Scientist: A tyrosine on one of the helices stands out at this site on an ATP-binding protein from Siccibacter.

The target sequence is: MSDTLHPHRMTLPSDLNSLSPLGMALRDYVAPLGVAESWIYPLDLALCEAAANVILHGYPTRRDASFEVVFSQQHNAVSVTLVDNGIPIPADKIPPAEPEETLPLDAVMIDGRGLYLIYRCVDEVRYWQSEQGNHLMLTRRLPP

The starting minibinder, 74 residues long, is: DEDEEKVEEVLKKLRKYGKDRLSPEFIEVFEKLARENPKMKSRVKNLGELGITDPSVFLSAIRIIFLRFLSDNQ

Predicted structure:
Amino acid sequence: MSDTLHPHRMTLPSDLNSLSPLGMALRDYVAPLGVAESWIYPLDLALCEAAANVILHGYPTRRDASFEVVFSQQHNAVSVTLVDNGIPIPADKIPPAEPEETLPLDAVMIDGRGLYLIYRCVDEVRYWQSEQGNHLMLTRRLPP
Amino acid sequence: DEDEEKVEEVLKKLRKYGKDRLSPEFIEVFEKLARENPKMKSRVKNLGELGITDPSVFLSAIRIIFLRFLSDNQ
């Protein structure tokens, strides 16, 4: 019915040097859609925050770990899913969709920091666990 | 130019929100990078366009932009 981008999967080392290639991969994936940087940047920022959380909190002592990234397009949205086998995000650190008050930086830095950033930047966040690992999916609707 | 004005608006927020949370040395390094490095300048401009008003969320974004810069230079 409509032409959508085929899913693309990649694996990156669980270290902060992966943040640059991650941002490039996102832009390569969405390039055929012709979206502006103003659309890409919030998704890129959220993706970078999500990946930093996996790297810093999912594998705190393992230097040989990796995580997977799945780019996909569904209908009028782009989704990016991070898949890891590290320590899961605790359920009480997944914020409600509309936080009631400003959070201090120290409270955000370790115990759920950046999840509020992610919610501010994308339209949907989903988190689940399966036999393949922890899944964090970020979805941003395409412009009209 | 217009990009430099947008960057300066963000850097004012950084000083306002960061003065009691971040070291002065980090702020000075970040400001230098935001003014002189083309990729950093672009990312800081784009952050400004998001209109983030929560200080903690804003400072989290600053951290991520800096981490991305470090990754770019590896």

How do the two meet?

Colleague: The binder's third helix rests on that tyrosine, the target's Tyr41. Its fourth helix runs from target Tyr116 and Leu117, across Leu45 and Cys48, to Leu19 and Ser20. Every structure and binding outcome here is computed, and none is measured.

Scientist: Is N46I a favourable change to the binder?

Colleague: No, it is predicted to be unfavourable. Isoleucine still leans on target Tyr41 from the third helix, as asparagine does, but binder Arg43 loses its backbone hydrogen bond to that tyrosine and Leu50 slips off it. Binder Asp54 also leaves target Thr102. Branching close to the backbone may disturb how the helix sits.

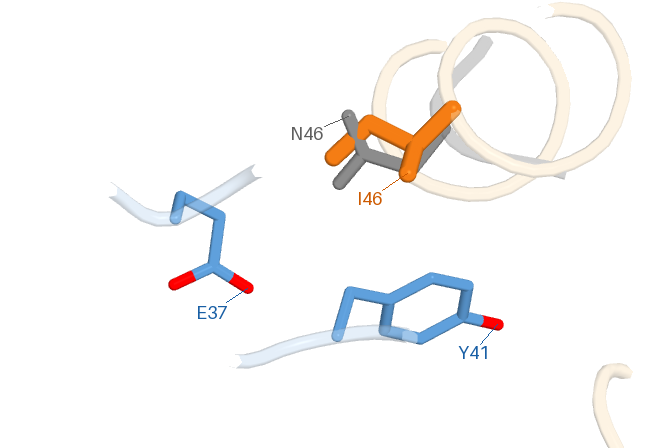
N46I beside target Glu37 and Tyr41, with the old side chain gray, the new one orange and target residues blue. Here and below, any dashes link polar atoms that lie close in one sampled model; the text follows the consensus of the predictions, so the two can differ.

Scientist: Tighter or looser binding after R43I with L50V?

Colleague: Looser, by prediction. Both original residues touch target Tyr41, and Leu50 also reaches target Pro42. The mutant has no reliable placement. Shorter side chains may cover the tyrosine poorly, but I can't separate the two changes.

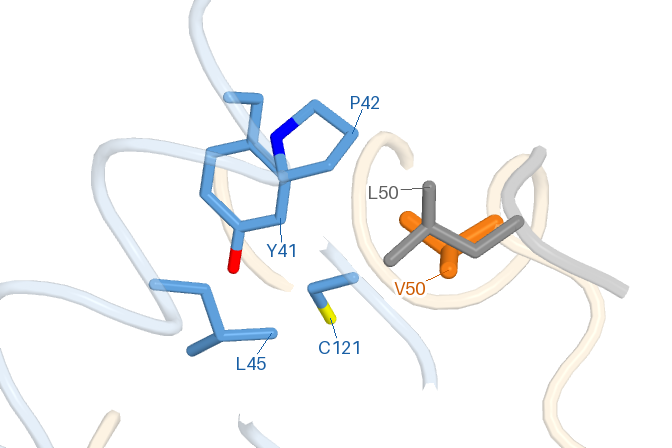
L50V near target Tyr41, Pro42, Leu45 and Cys121.

Scientist: How does binding shift, if at all, with L47V and R63D?

Colleague: Predicted binding shifts downward. Binder Leu47 only grazes target Tyr41 and Leu45, while Arg63, on the fourth helix, forms a salt bridge with target Glu49. Aspartate could repel that glutamate, though the mutant's position is too uncertain to tell.

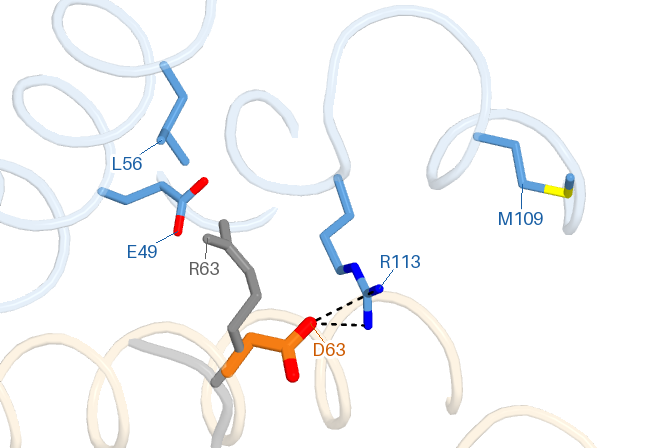
R63D near target Glu49, Leu56, Met109 and Arg113.

Scientist: Would R21L make the binder worse or better?

Colleague: Better in the model, so this becomes the running best. Arginine and leucine at this loop position both lie against target Leu105. A nonpolar partner plausibly suits that leucine, but no new contact explains the gain.

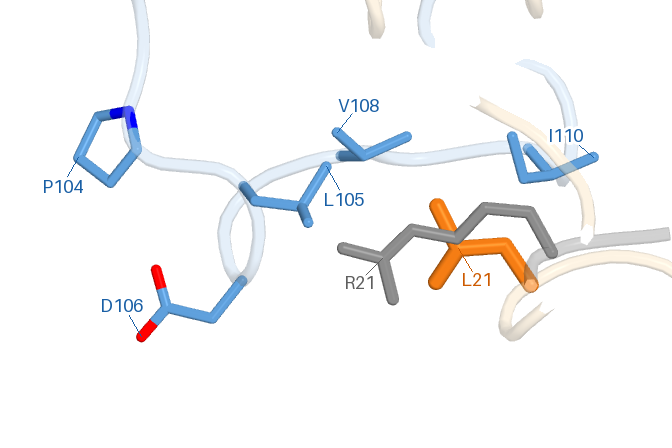
R21L beside target Pro104, Leu105 and Val108.

Scientist: If L50D and I52V are added, does binding suffer?

Colleague: Yes, it is expected to suffer badly. Binder Leu50 covers target Tyr41 and Pro42 and makes a backbone hydrogen bond to Arg120, while loop residue Ile52 skims target Leu117 and Arg120. No dependable complex emerges. Burying a carboxylate in place of leucine is a likely cost.

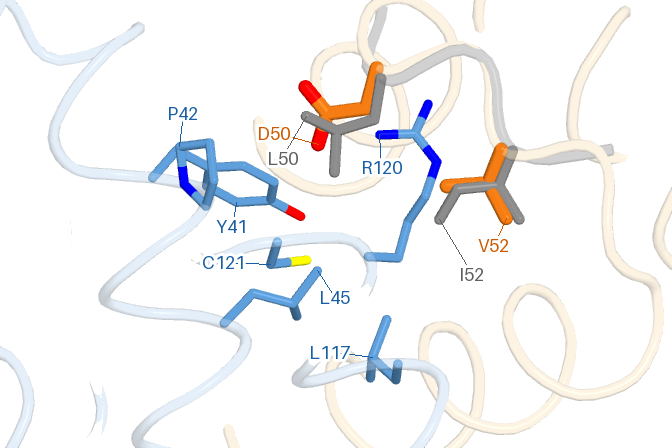
L50D and I52V laid onto the earlier design's pose, near target Tyr41, Pro42, Leu117 and Arg120.

Scientist: Is D72Y with Q74G favourable?

Colleague: No, the prediction is strongly unfavourable. At the binder's tail, Asp72 hydrogen-bonds to target Ser20 and Gln74 rests on target Asn17. The mutant can't be placed with confidence. A bulky ring may spoil the first contact, and glycine has no side chain for the second.

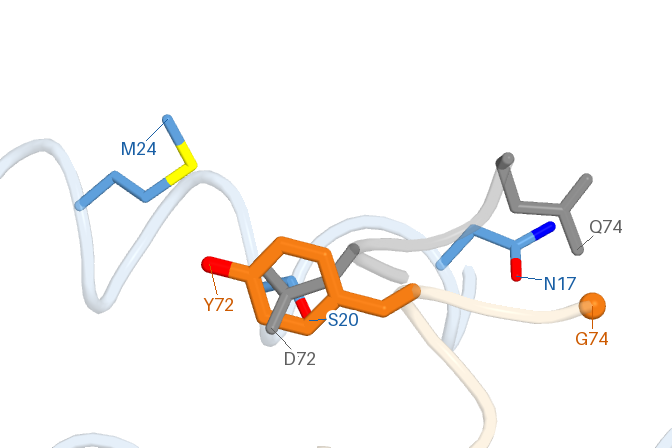
D72Y and Q74G near target Asn17, Ser20 and Met24.

Scientist: Tighter or looser after L21I and L47I?

Colleague: Much looser, as modelled. Binder Leu21 touches target Leu105, and Leu47 just brushes target Tyr41. Isoleucine preserves size and hydrophobicity, yet the docking becomes uncertain, which suggests that shape matters at one or both positions.

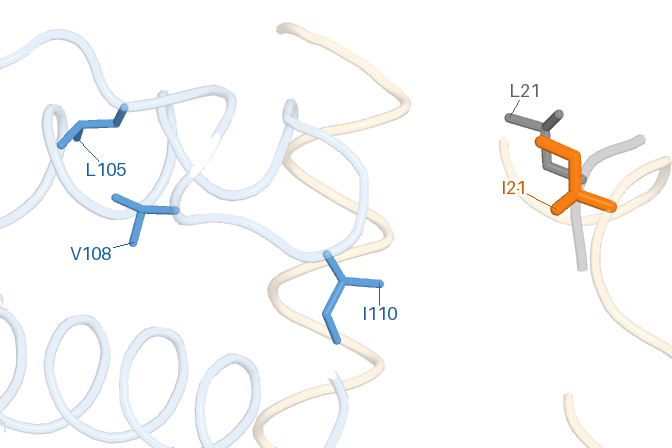
L21I beside target Leu105, Val108 and Ile110.

Scientist: Which way does binding move with L50K and R63E?

Colleague: Sharply downward in the prediction. Lysine brings charge to the leucine's seat on target Tyr41 and Pro42, and glutamate replaces the positive partner of target Glu49. Either could hurt, but there is no trustworthy arrangement to inspect.

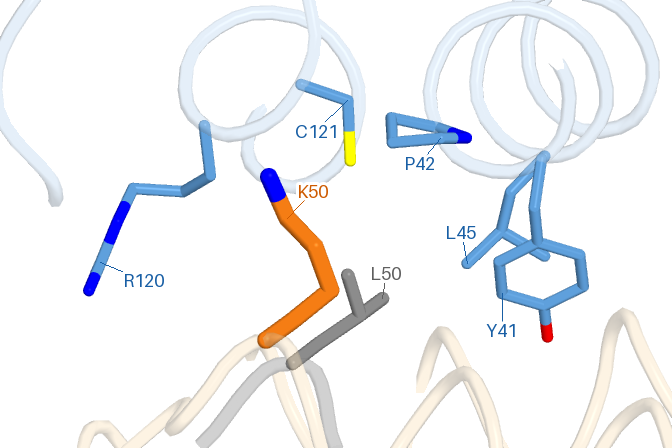
L50K near target Tyr41, Pro42, Leu45 and Arg120.

Scientist: Would L67V with R68W be worse or better?

Colleague: Worse, the model says. On the fourth helix, Val67 firms up a marginal contact with target Leu16, and Trp68 keeps arginine's packing against target Leu19 and Cys48. However, the hydrogen bond to Leu19's backbone and the salt bridge to target Asp44 disappear. Binder Arg43 picks up Asp44, but close to the target's positive Arg27. I suspect the lost polar links outweigh the gains.

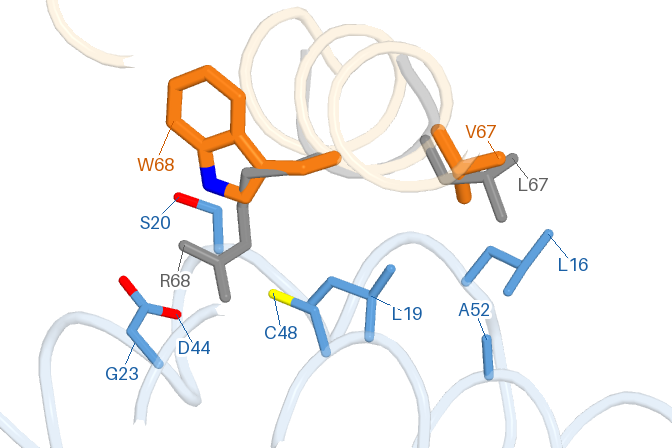
R68W and L67V among target Leu16, Leu19, Asp44 and Cys48.

Scientist: Does binding suffer with D72R alone?

Colleague: Yes, predicted binding suffers greatly. Aspartate's hydrogen bond to target Ser20 gives way to a complex with no settled geometry. Together with the tyrosine mutant, this suggests that the position suits a short hydrogen-bond acceptor.

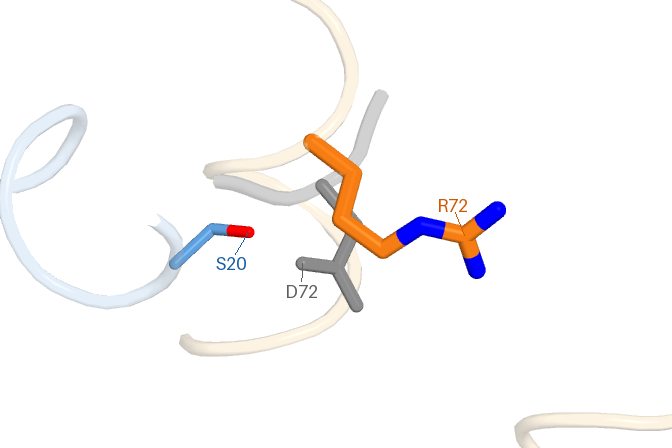
D72R beside target Ser20.

Scientist: Is L50W with L59N favourable?

Colleague: No, it is computed to be unfavourable. Trp50 extends beyond target Tyr41 and Pro42 to Leu45, Leu117 and Cys121, but loses the backbone hydrogen bond to Arg120. On the fourth helix, Asn59 gives up leucine's contact with target Ile110 and finds no steady partner. Those losses may cancel the benefit of wider packing.

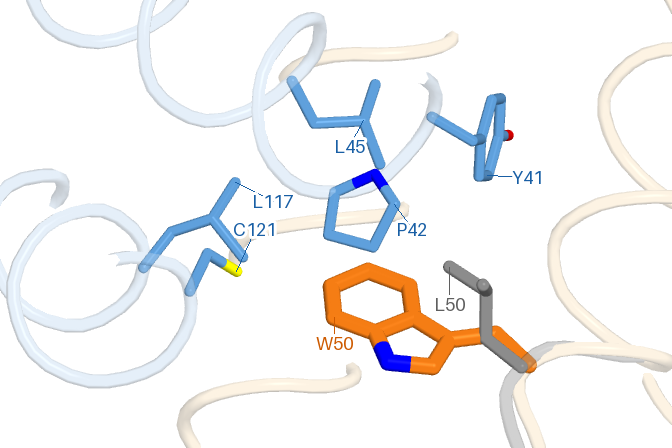
L50W near target Tyr41, Pro42, Leu45, Leu117 and Cys121, with the old binder laid onto the new pose.

Scientist: Tighter or looser after L21R and D54P?

Colleague: Tighter by prediction, making this the running best. The restored Arg21 trades packing on target Leu105 for a salt bridge to Glu101 and a hydrogen bond to Leu103's backbone, previously the partner of binder Asp54. Pro54 meets target Glu98, and binder Pro55 and Ser56 engage Glu101. Only D54P now differs from the start, so proline may be shaping its loop to allow these contacts.

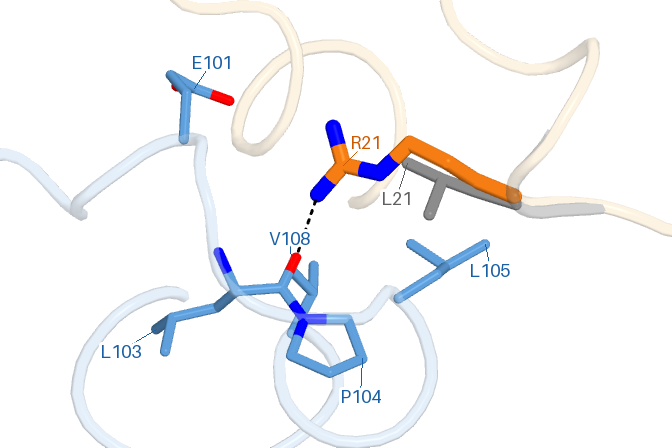
L21R near target Glu101, Leu103 and Leu105, with the old binder laid onto the new pose.

Scientist: How does binding shift with V57T and R63P?

Colleague: Far downward, as computed. Thr57 keeps valine's contacts with target Tyr116 and Leu117 but loses Pro99, and Pro63 keeps target Met109 but loses Glu49. The polar links from binder Arg21 and Ser56 to target Glu101 also go. Proline lacks a backbone NH and may distort the fourth helix, while threonine adds polarity at a nonpolar contact.

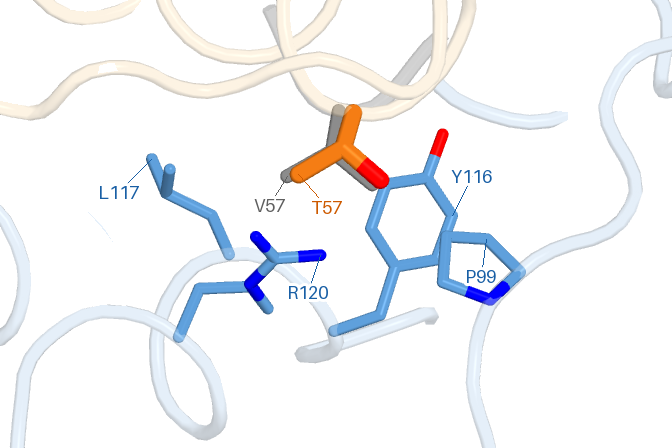
V57T near target Pro99, Tyr116, Leu117 and Arg120.

Scientist: Worse or better with R43Y and S71Q?

Colleague: Far worse in the prediction. Binder Arg43 holds target Tyr41, and Ser71 hydrogen-bonds to the target backbone at Leu16, Asn17 and Ser20. Glutamine may be too long for that niche, though without a credible complex neither change can be singled out.

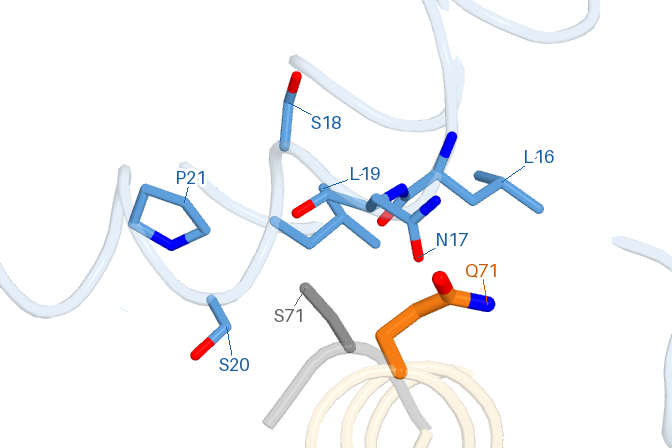
S71Q beside the target stretch from Leu16 to Pro21.

Scientist: If N46M and I65W are made, does binding suffer?

Colleague: No, predicted binding improves greatly, and both changes join the running best. Met46 keeps target Tyr41 and reaches Glu37. Where Ile65 hardly reaches the target from the fourth helix, Trp65 hydrogen-bonds to Tyr41 and lies against it, Asp44 and Leu45. Binder Leu47 gains a backbone hydrogen bond to Tyr41, although Arg63 loses its salt bridge. The pair seems to enclose the tyrosine more fully.

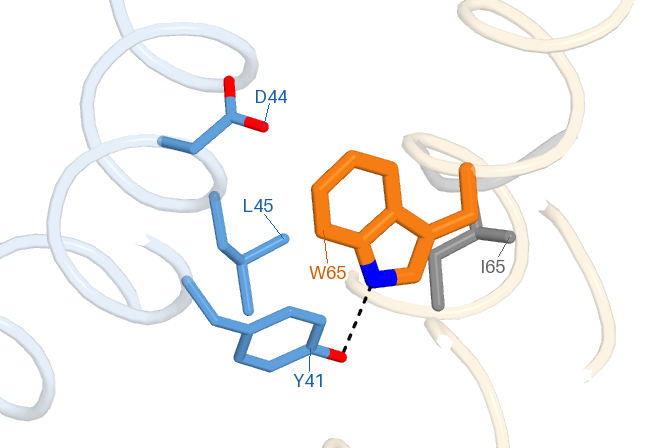
I65W beside target Tyr41, Asp44 and Leu45.

Scientist: Is I52Y with P54Y favourable?

Colleague: No, it is modelled as very unfavourable. These loop residues sit at the edge of contact, Ile52 near target Leu117 and Arg120, and Pro54 now only skimming target Glu98 and Tyr116, among others. The mutant finds no convincing fit, perhaps through crowding or the loss of proline's rigidity.

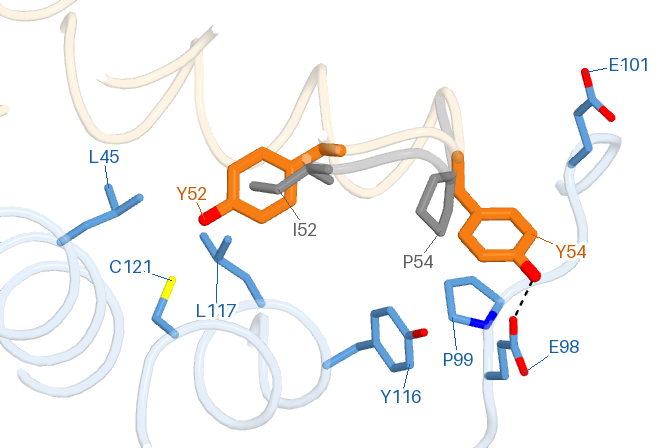
P54Y and I52Y near target Glu98, Glu101, Tyr116 and Leu117.

Scientist: Tighter or looser after L47V alone?

Colleague: Looser, by prediction. Valine loses leucine's backbone hydrogen bond to target Tyr41, and binder Arg43 loses its own. Met46 leaves target Glu37, and Arg21's salt bridge breaks. New contacts, including binder Ser60 with target Glu49, apparently don't compensate. Like the earlier mutants at this position, it suggests that branching near the backbone unsettles the third helix.

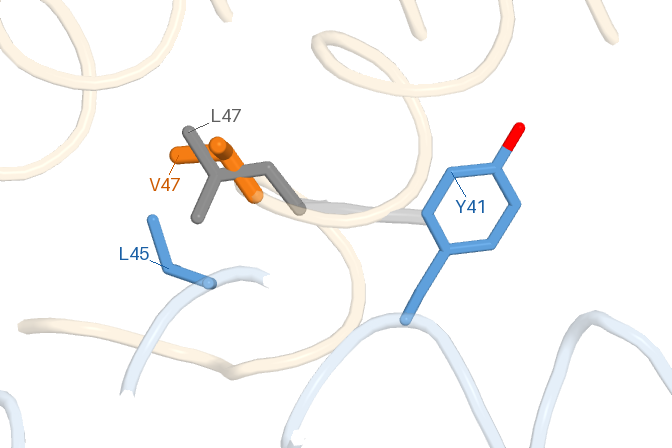
L47V beside target Tyr41 and Leu45.

Scientist: How does binding shift with A61S and W65Y?

Colleague: Steeply downward in the model. Binder Ala61 nestles against target Leu45 and Leu117, and Trp65 spans target Tyr41, Asp44 and Leu45. The mutant's placement is unresolved. Serine may bury a hydroxyl, and tyrosine may fail to match tryptophan's shape and hydrogen bond.

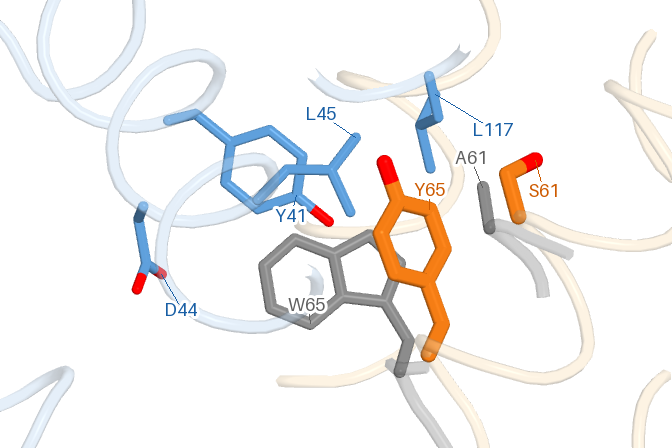
W65Y and A61S near target Tyr41, Asp44, Leu45 and Leu117.

Scientist: Which design is best overall?

Colleague: The one carrying N46M, D54P and I65W. It is predicted to bind far better than the start, with a confidently modelled interface.

Its sequence is: DEDEEKVEEVLKKLRKYGKDRLSPEFIEVFEKLARENPKMKSRVKMLGELGITPPSVFLSAIRIWFLRFLSDNQ

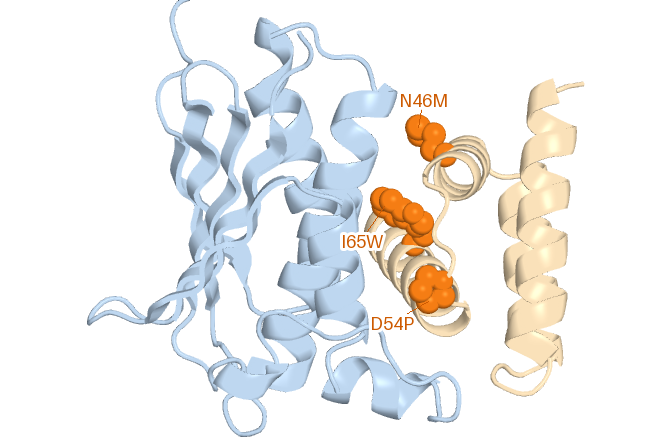
The whole final complex, with the target pale blue, the binder pale orange and side chains that differ from the start as orange spheres.

Scientist: What does this target want from a binder?

Colleague: The predictions favour surrounding target Tyr41 with binder Arg43, Leu47 and Leu50, plus flexible Met46 paired with broad, hydrogen-bonding Trp65. Nonpolar Val57, Ala61 and Ile64 cover the target's Leu45 and Leu117 patch. On one flank, rigid Pro54 appears to help Arg21 and Ser56 reach target Glu101. On the other, positive Arg68 pairs with target Asp44, while small, polar Ser71 and Asp72 hold the target's Leu16 to Ser20 stretch.

They disfavour isoleucine at binder position 46, valine at 47 and arginine at 72. Less certainly, since the changes come in pairs, they argue against charge at 50, acids or proline at 63, and bulkier residues at 52, 54, 68 or 71.